Interviewer: The target is a bacterial cysteine-rich CPCC domain-containing protein: MKYTCPCCGYKTLEEEPPGTFDICSICFWEDDNVQFDDPDYEGGANEESLRQYQKAFLMRHVNQKLPDNNERDPNWIPLFEK

The starting nanobody, numbered sequentially along its chain, is: QVQLVETGGGLVQPGGSLRLSCAASGFTFSKSKVGWARQVPGKGLEWVSYINKRGKTLYQDSVKGRFTISRDNAKSTVYLQMNSLKPEDTAVYYCATIKIDALLGVIFQSWGQGTQVTVSS

Folding the sequences together gives this model.
């Protein structure tokens, strides 16, 4: 069973987030609970904050085909812009 | 003075195995994302696998199930066990420190001189 990546919404994580430090195979976000709890926290397992990382990832993939063989969680939504 | 020194390459028949080692120095190894990249003839550099400071791993699909990355923080060493080798795995393999960028993906910051792996019958 795979769990939802907090960053990109695809079910890629081996253990239930937050705080697993698993690596998402789609967006490469590392599941750091400090950065999950504070989406603007920079310099954790990921240099960028969750909000920064998510924004950059989603912008890069606006017009790109996403992987076909991974399931996206229908209940996942991106963070609000600050 | 970051240094990464790869060893363990060689010539092997298809289906064979090799174990690569990478001795690291000049940085705080235990706090770094480290991994392996390869230069396949006629192609650019591609990431193969990396391991974060908590020991979690990621593999390219083409090597998943055949290759295993591991680290020994006490020895500042990262390993790549390569099993069920195929001619397509022929490449120069580089040990590297890794940075992940949301726009650019996997970035190789520092890397060694590489070790040749040749898989040929």

All structures and changes in binding are computed, and none is confirmed by measurement.

The first variant changes binder lysine 56 to phenylalanine, leucine 58 to phenylalanine, alanine 102 to asparagine and leucine 104 to alanine. Lys56, in CDR2, forms salt bridges with target Glu15 and Asp22, while Leu58 lies against target Ile23, Ser25 and Phe28. In CDR3, Ala102 meets the target's helix and Leu104 only grazes it. What is the effect on binding?

Designer: Predicted binding suffers badly, and no reliable pose emerges. Phenylalanine cannot form those salt bridges, which may contribute. The starting design remains the template.

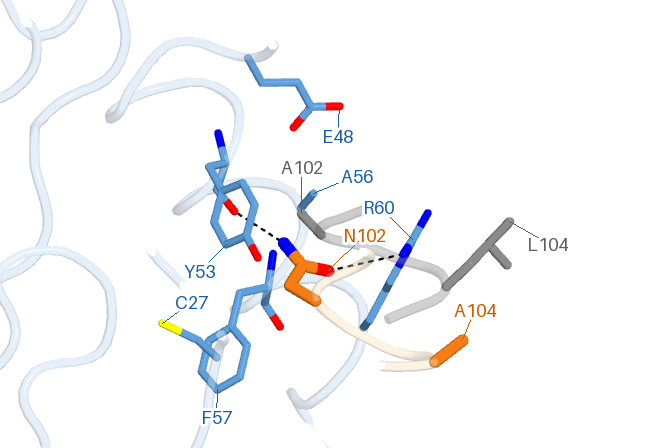
Alanine 102 to asparagine and leucine 104 to alanine near target Tyr53, Ala56 and Arg60, with old side chains gray, new ones orange and the target blue. Dashes in these pictures mark polar contacts in a single prediction; only those that persist from model to model count as bonds in the text.

Interviewer: Next come arginine 54 to glutamate, aspartate 101 to glutamate, alanine 102 to proline and leucine 103 to isoleucine. Arg54 touches target Phe21, Asp101 sits near target Glu48, and the backbone at 102 and 103 hydrogen-bonds to target Arg60. Weaker or stronger?

Designer: Weaker, the prediction says. Pro102 reaches target Phe57 but loses its hydrogen bond, while Ile103 keeps leucine's contacts. Glu54 lands near target Glu30, so repulsion is a plausible cost.

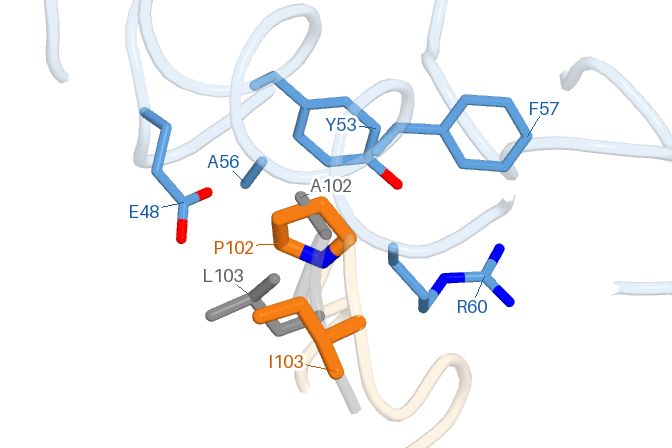
Alanine 102 to proline and leucine 103 to isoleucine beside target Tyr53, Ala56, Phe57 and Arg60.

Interviewer: Take tyrosine 50 to threonine, alanine 102 to valine, leucine 103 to phenylalanine and glycine 105 to proline. Tyr50 covers target Ile23 and Phe28; the others lie near target Arg60. Is affinity gained or lost?

Designer: A large loss is expected, with no dependable pose. Threonine may leave that hydrophobic patch uncovered, and proline may restrict CDR3.

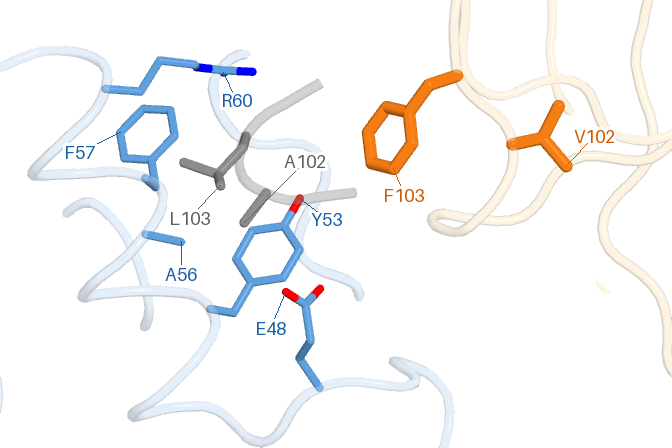
Alanine 102 to valine and leucine 103 to phenylalanine, overlaid on the template's pose near target Ala56 and Arg60.

Interviewer: What about lysine 33 to arginine with arginine 54 to histidine? Lys33, in CDR1, pairs with target Glu30, and Arg54 rests on target Phe21.

Designer: Predicted binding improves, making this the template. Arg33 keeps the salt bridge and hydrogen-bonds to the backbone of target Ala45. His54 stays on Phe21, though binder Lys56 loses target Ile23. Arginine's broad charged group may suit that site, but either replacement could be responsible.

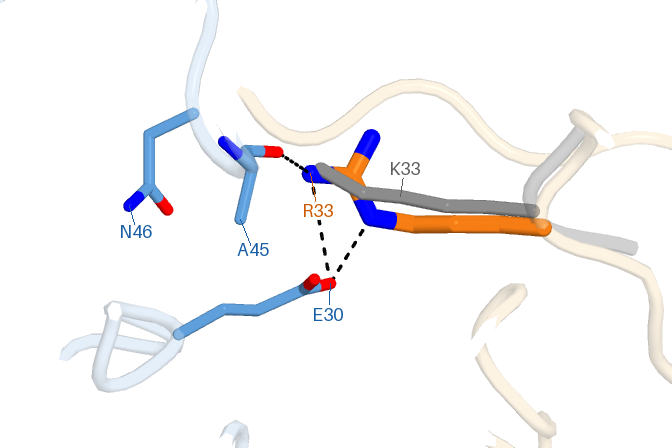
Lysine 33 to arginine near target Glu30, Ala45 and Asn46.

Interviewer: Would lysine 56 to glutamine with leucine 58 to tryptophan bind more weakly or strongly? Lys56 bridges target Glu15 and Asp22, and Leu58 contacts target Ile23, Ser25 and Phe28.

Designer: Much more weakly, by prediction, and the model finds no convincing placement. Glutamine lacks the charge for that acidic pair, and tryptophan may be too bulky.

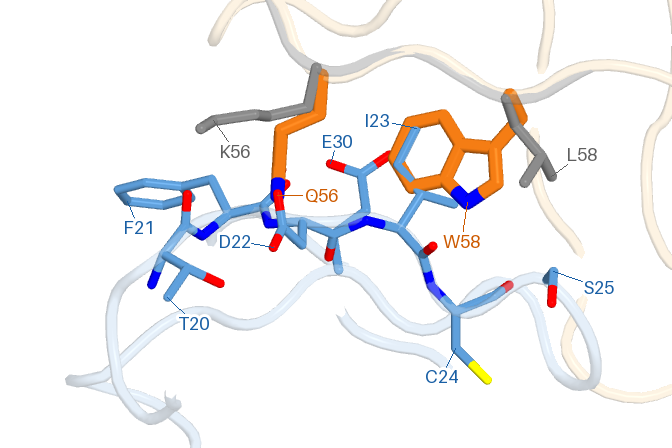
Lysine 56 to glutamine and leucine 58 to tryptophan, overlaid on the template's pose near target Asp22, Ile23 and Ser25.

Interviewer: Assess isoleucine 100 to threonine with valine 106 to glutamate. Both original residues touch target Phe28, and Ile100 also reaches target Tyr53.

Designer: Computed affinity falls sharply. Both still touch Phe28, but Thr100 loses Tyr53. A salt bridge between binder Lys99 and target Glu47 does not compensate. Polar groups probably suit this aromatic surface poorly.

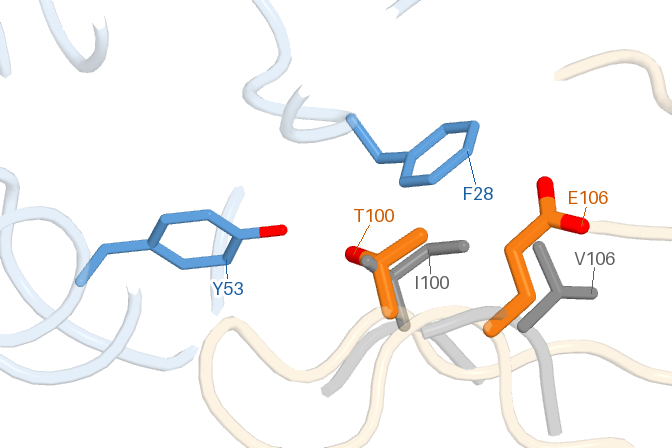
Isoleucine 100 to threonine and valine 106 to glutamate beside target Phe28 and Tyr53.

Interviewer: Consider arginine 33 to glutamine, tyrosine 50 to valine, leucine 58 to glycine and leucine 103 to threonine. Arg33 pairs with target Glu30, Tyr50 and Leu58 cover target Ile23 and Phe28, and Leu103 meets target Ala56 and Arg60. What happens?

Designer: Modelled binding suffers severely, leaving no trustworthy pose. Removing a charge and so much nonpolar surface together probably costs too much.

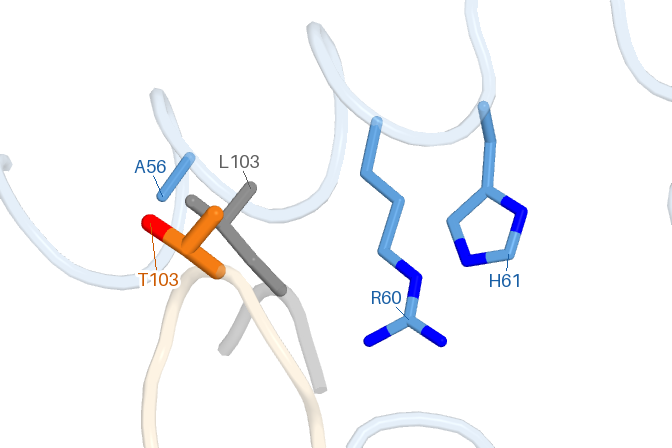
Leucine 103 to threonine near target Ala56, Arg60 and His61.

Interviewer: Now asparagine 52 to arginine and lysine 99 to histidine. Asn52 hydrogen-bonds to target Glu30 and the backbone of target Phe21; Lys99 now only brushes target Glu47. Weaker or stronger?

Designer: Far weaker is the prediction, with no settled pose. Arginine might seem suited to a nearby glutamate, but it is probably too long to reproduce asparagine's hydrogen bonds.

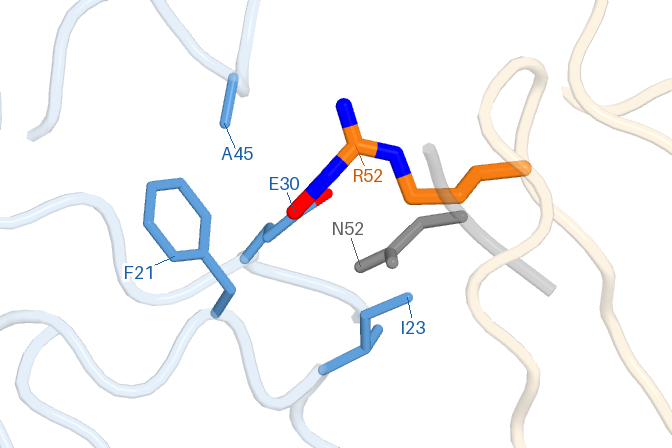
Asparagine 52 to arginine near target Phe21, Ile23 and Glu30.

Interviewer: Another variant has lysine 53 to threonine, alanine 102 to proline, isoleucine 107 to leucine and phenylalanine 108 to leucine. Only Ala102 makes steady contact, with target Tyr53, Ala56 and Phe57. Gain or loss?

Designer: A predicted gain, and this becomes the template. Pro102 contacts target Glu48, Tyr53 and Ala56; the other three stay off the target. Proline may stiffen CDR3 helpfully, but it also appeared in a poorer variant, and the contacts don't settle the credit.

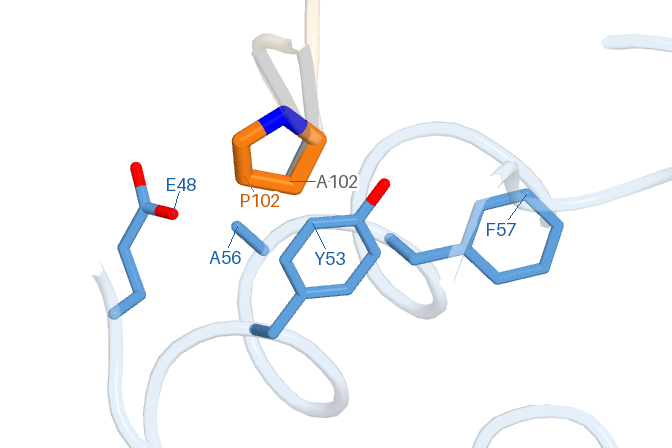
Alanine 102 to proline beside target Glu48, Tyr53, Ala56 and Phe57.

Interviewer: Characterise arginine 33 to tyrosine, asparagine 52 to lysine, histidine 54 to valine and leucine 103 to tryptophan. Arg33 and Asn52 engage target Glu30, His54 touches target Phe21, and Leu103 touches target Ala56 and Arg60.

Designer: Strongly unfavourable in the prediction, with no credible pose. Disturbing both partners of Glu30 is one possible cause.

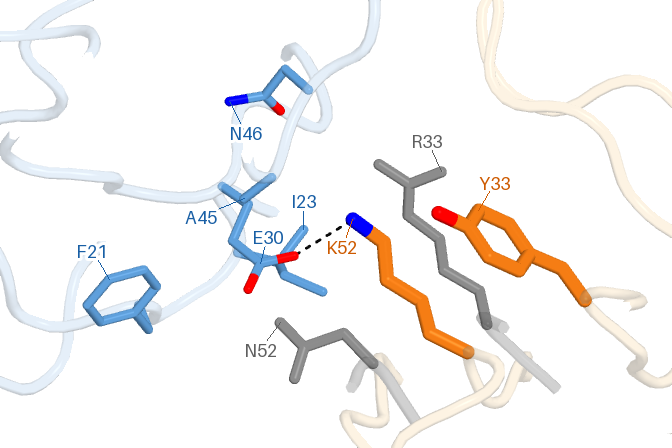
Arginine 33 to tyrosine and asparagine 52 to lysine near target Phe21, Glu30 and Ala45.

Interviewer: How do tyrosine 50 to proline, histidine 54 to tyrosine, proline 102 to serine and leucine 103 to valine compare? Tyr50 touches target Ile23, His54 touches target Phe21, and the CDR3 pair lies along the target's helix.

Designer: They are expected to bind much more weakly. Tyr54 keeps Phe21 and Ser102 hydrogen-bonds to target Glu48, but Pro50 loses contact. Ser102 and Val103 both lose target Ala56, and the backbone bond to target Arg60 goes. The lost packing probably outweighs the new bond.

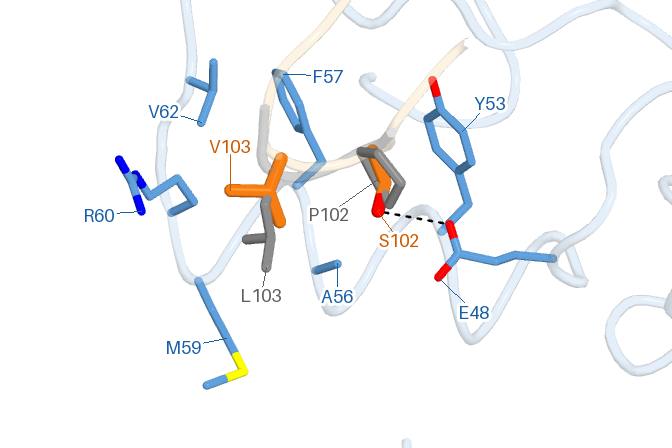
Proline 102 to serine and leucine 103 to valine near target Glu48, Tyr53, Ala56 and Arg60.

Interviewer: Does affinity rise or fall with glycine 55 to serine and lysine 56 to arginine? Gly55 has no steady contact, while Lys56 pairs with target Glu15 and Asp22.

Designer: Neither; predicted affinity roughly holds, and the template stays. Ser55 remains off the target. Arg56 keeps both salt bridges, adding contact with target Ile23 and a hydrogen bond to target Thr20's backbone. Keeping the charge seems to matter more than the extra contacts.

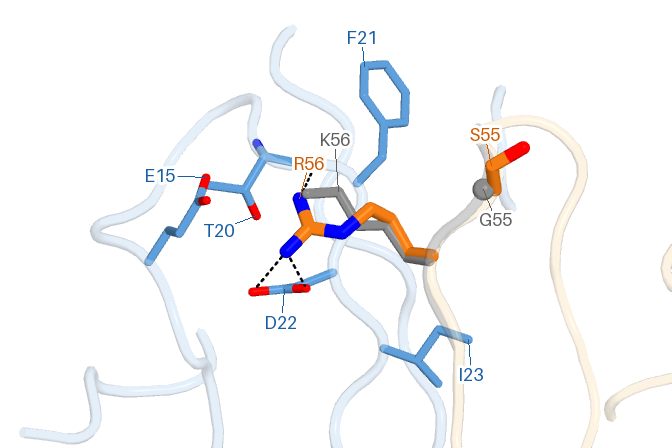
Glycine 55 to serine and lysine 56 to arginine near target Glu15, Thr20 and Asp22.

Interviewer: What is the effect of arginine 33 to lysine with glycine 105 to valine? Arg33 engages target Glu30 and Ala45, and Gly105 skims target Phe28.

Designer: Computed binding suffers. Lys33 keeps both the salt bridge and the hydrogen bond, and Val105 makes no steady contact, so the contacts explain little. Arginine may fit better, or the loop may need glycine's flexibility.

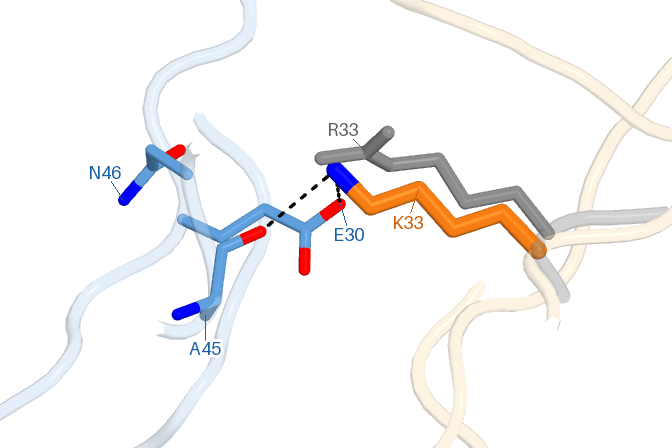
Arginine 33 to lysine near target Glu30, Ala45 and Asn46.

Interviewer: Combine arginine 33 to lysine and glycine 105 to valine with histidine 54 to tryptophan and lysine 56 to tryptophan. His54 and Lys56 both touch target Phe21, and Lys56 bridges the acidic pair. Weaker or stronger than the template?

Designer: Far weaker, as modelled. Trp54 keeps Phe21. Trp56 spreads across target Glu14, Glu15, Phe21, Asp22 and Ile23 and hydrogen-bonds to target Thr20's backbone, but the salt bridges vanish. Broader packing apparently cannot replace the charge, though Trp54 may share the blame.

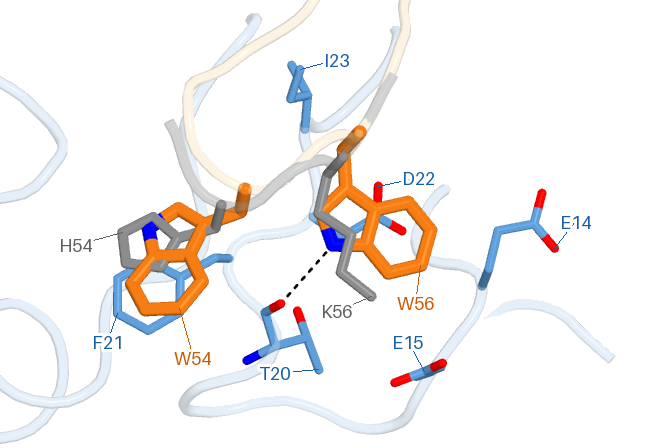
Histidine 54 to tryptophan and lysine 56 to tryptophan near target Glu15, Phe21 and Asp22.

Interviewer: Assess arginine 33 to glutamine, tyrosine 50 to glutamate, lysine 56 to threonine and proline 102 to arginine. Arg33 and Lys56 supply salt bridges, Tyr50 touches target Ile23, and Pro102 meets target Glu48, Tyr53 and Ala56.

Designer: A heavy loss of affinity is predicted, and the pose is uncertain. Removing both positive anchors and adding an acid probably mismatches this acidic face.

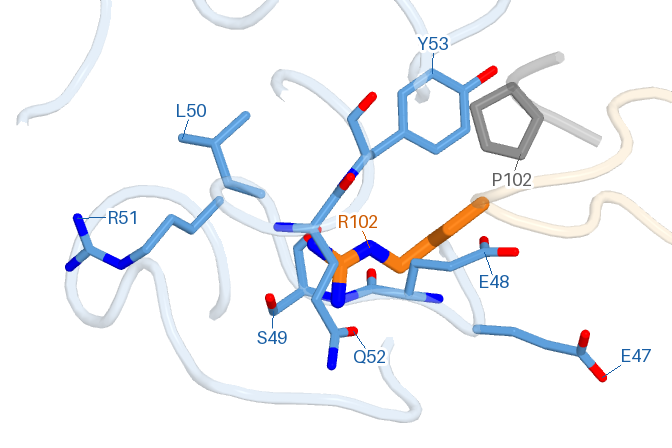
Proline 102 to arginine, overlaid on the template's pose near target Glu47, Glu48 and Tyr53.

Interviewer: And arginine 33 to histidine with histidine 54 to aspartate? Arg33 pairs with target Glu30, and His54 rests on target Phe21.

Designer: Predicted binding suffers greatly, without a reliable pose. Histidine is shorter and mostly neutral, and Glu30 may repel the aspartate.

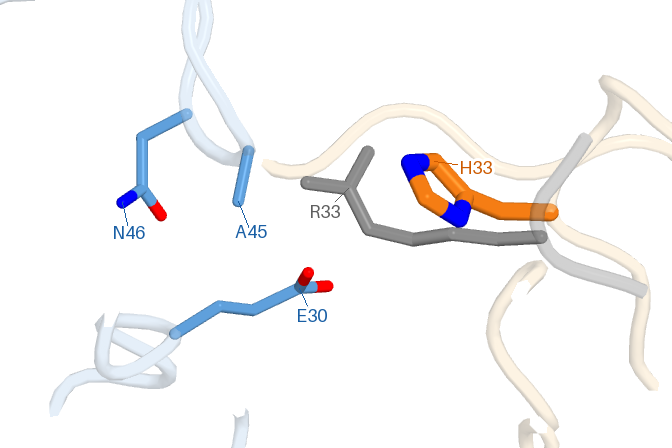
Arginine 33 to histidine near target Glu30, Ala45 and Asn46.

Interviewer: Which design is best overall?

Designer: The template carrying Arg33, Thr53, His54, Pro102, Leu107 and Leu108. It is predicted to bind far better than the start, with a confidently modelled interface: QVQLVETGGGLVQPGGSLRLSCAASGFTFSKSRVGWARQVPGKGLEWVSYINTHGKTLYQDSVKGRFTISRDNAKSTVYLQMNSLKPEDTAVYYCATIKIDPLLGVLLQSWGQGTQVTVSS

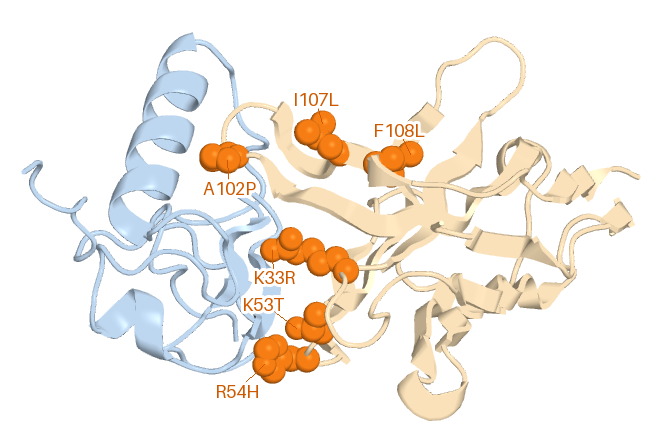
The final complex, with the target pale blue, the binder pale orange and changed side chains as orange spheres.

Interviewer: What does this target want from a binder?

Designer: The predictions favor positive charges facing its acids: binder Arg33 at target Glu30, and lysine or arginine at binder position 56 for target Glu15 and Asp22. They favor a compact hydrogen-bonding Asn52, with His54 against target Phe21. Binder Trp47, Tyr50, Leu58, Ile100 and Val106 give hydrophobic cover to the target's Ile23 and Phe28 patch, while Pro102 and Leu103 fit its helix at Tyr53, Ala56 and Arg60.

They disfavor neutralising positions 33 or 56, lengthening 52, placing acids at 54, and making the hydrophobic contacts smaller or polar. Since the replacements all come in groups, these single-position preferences remain inferences.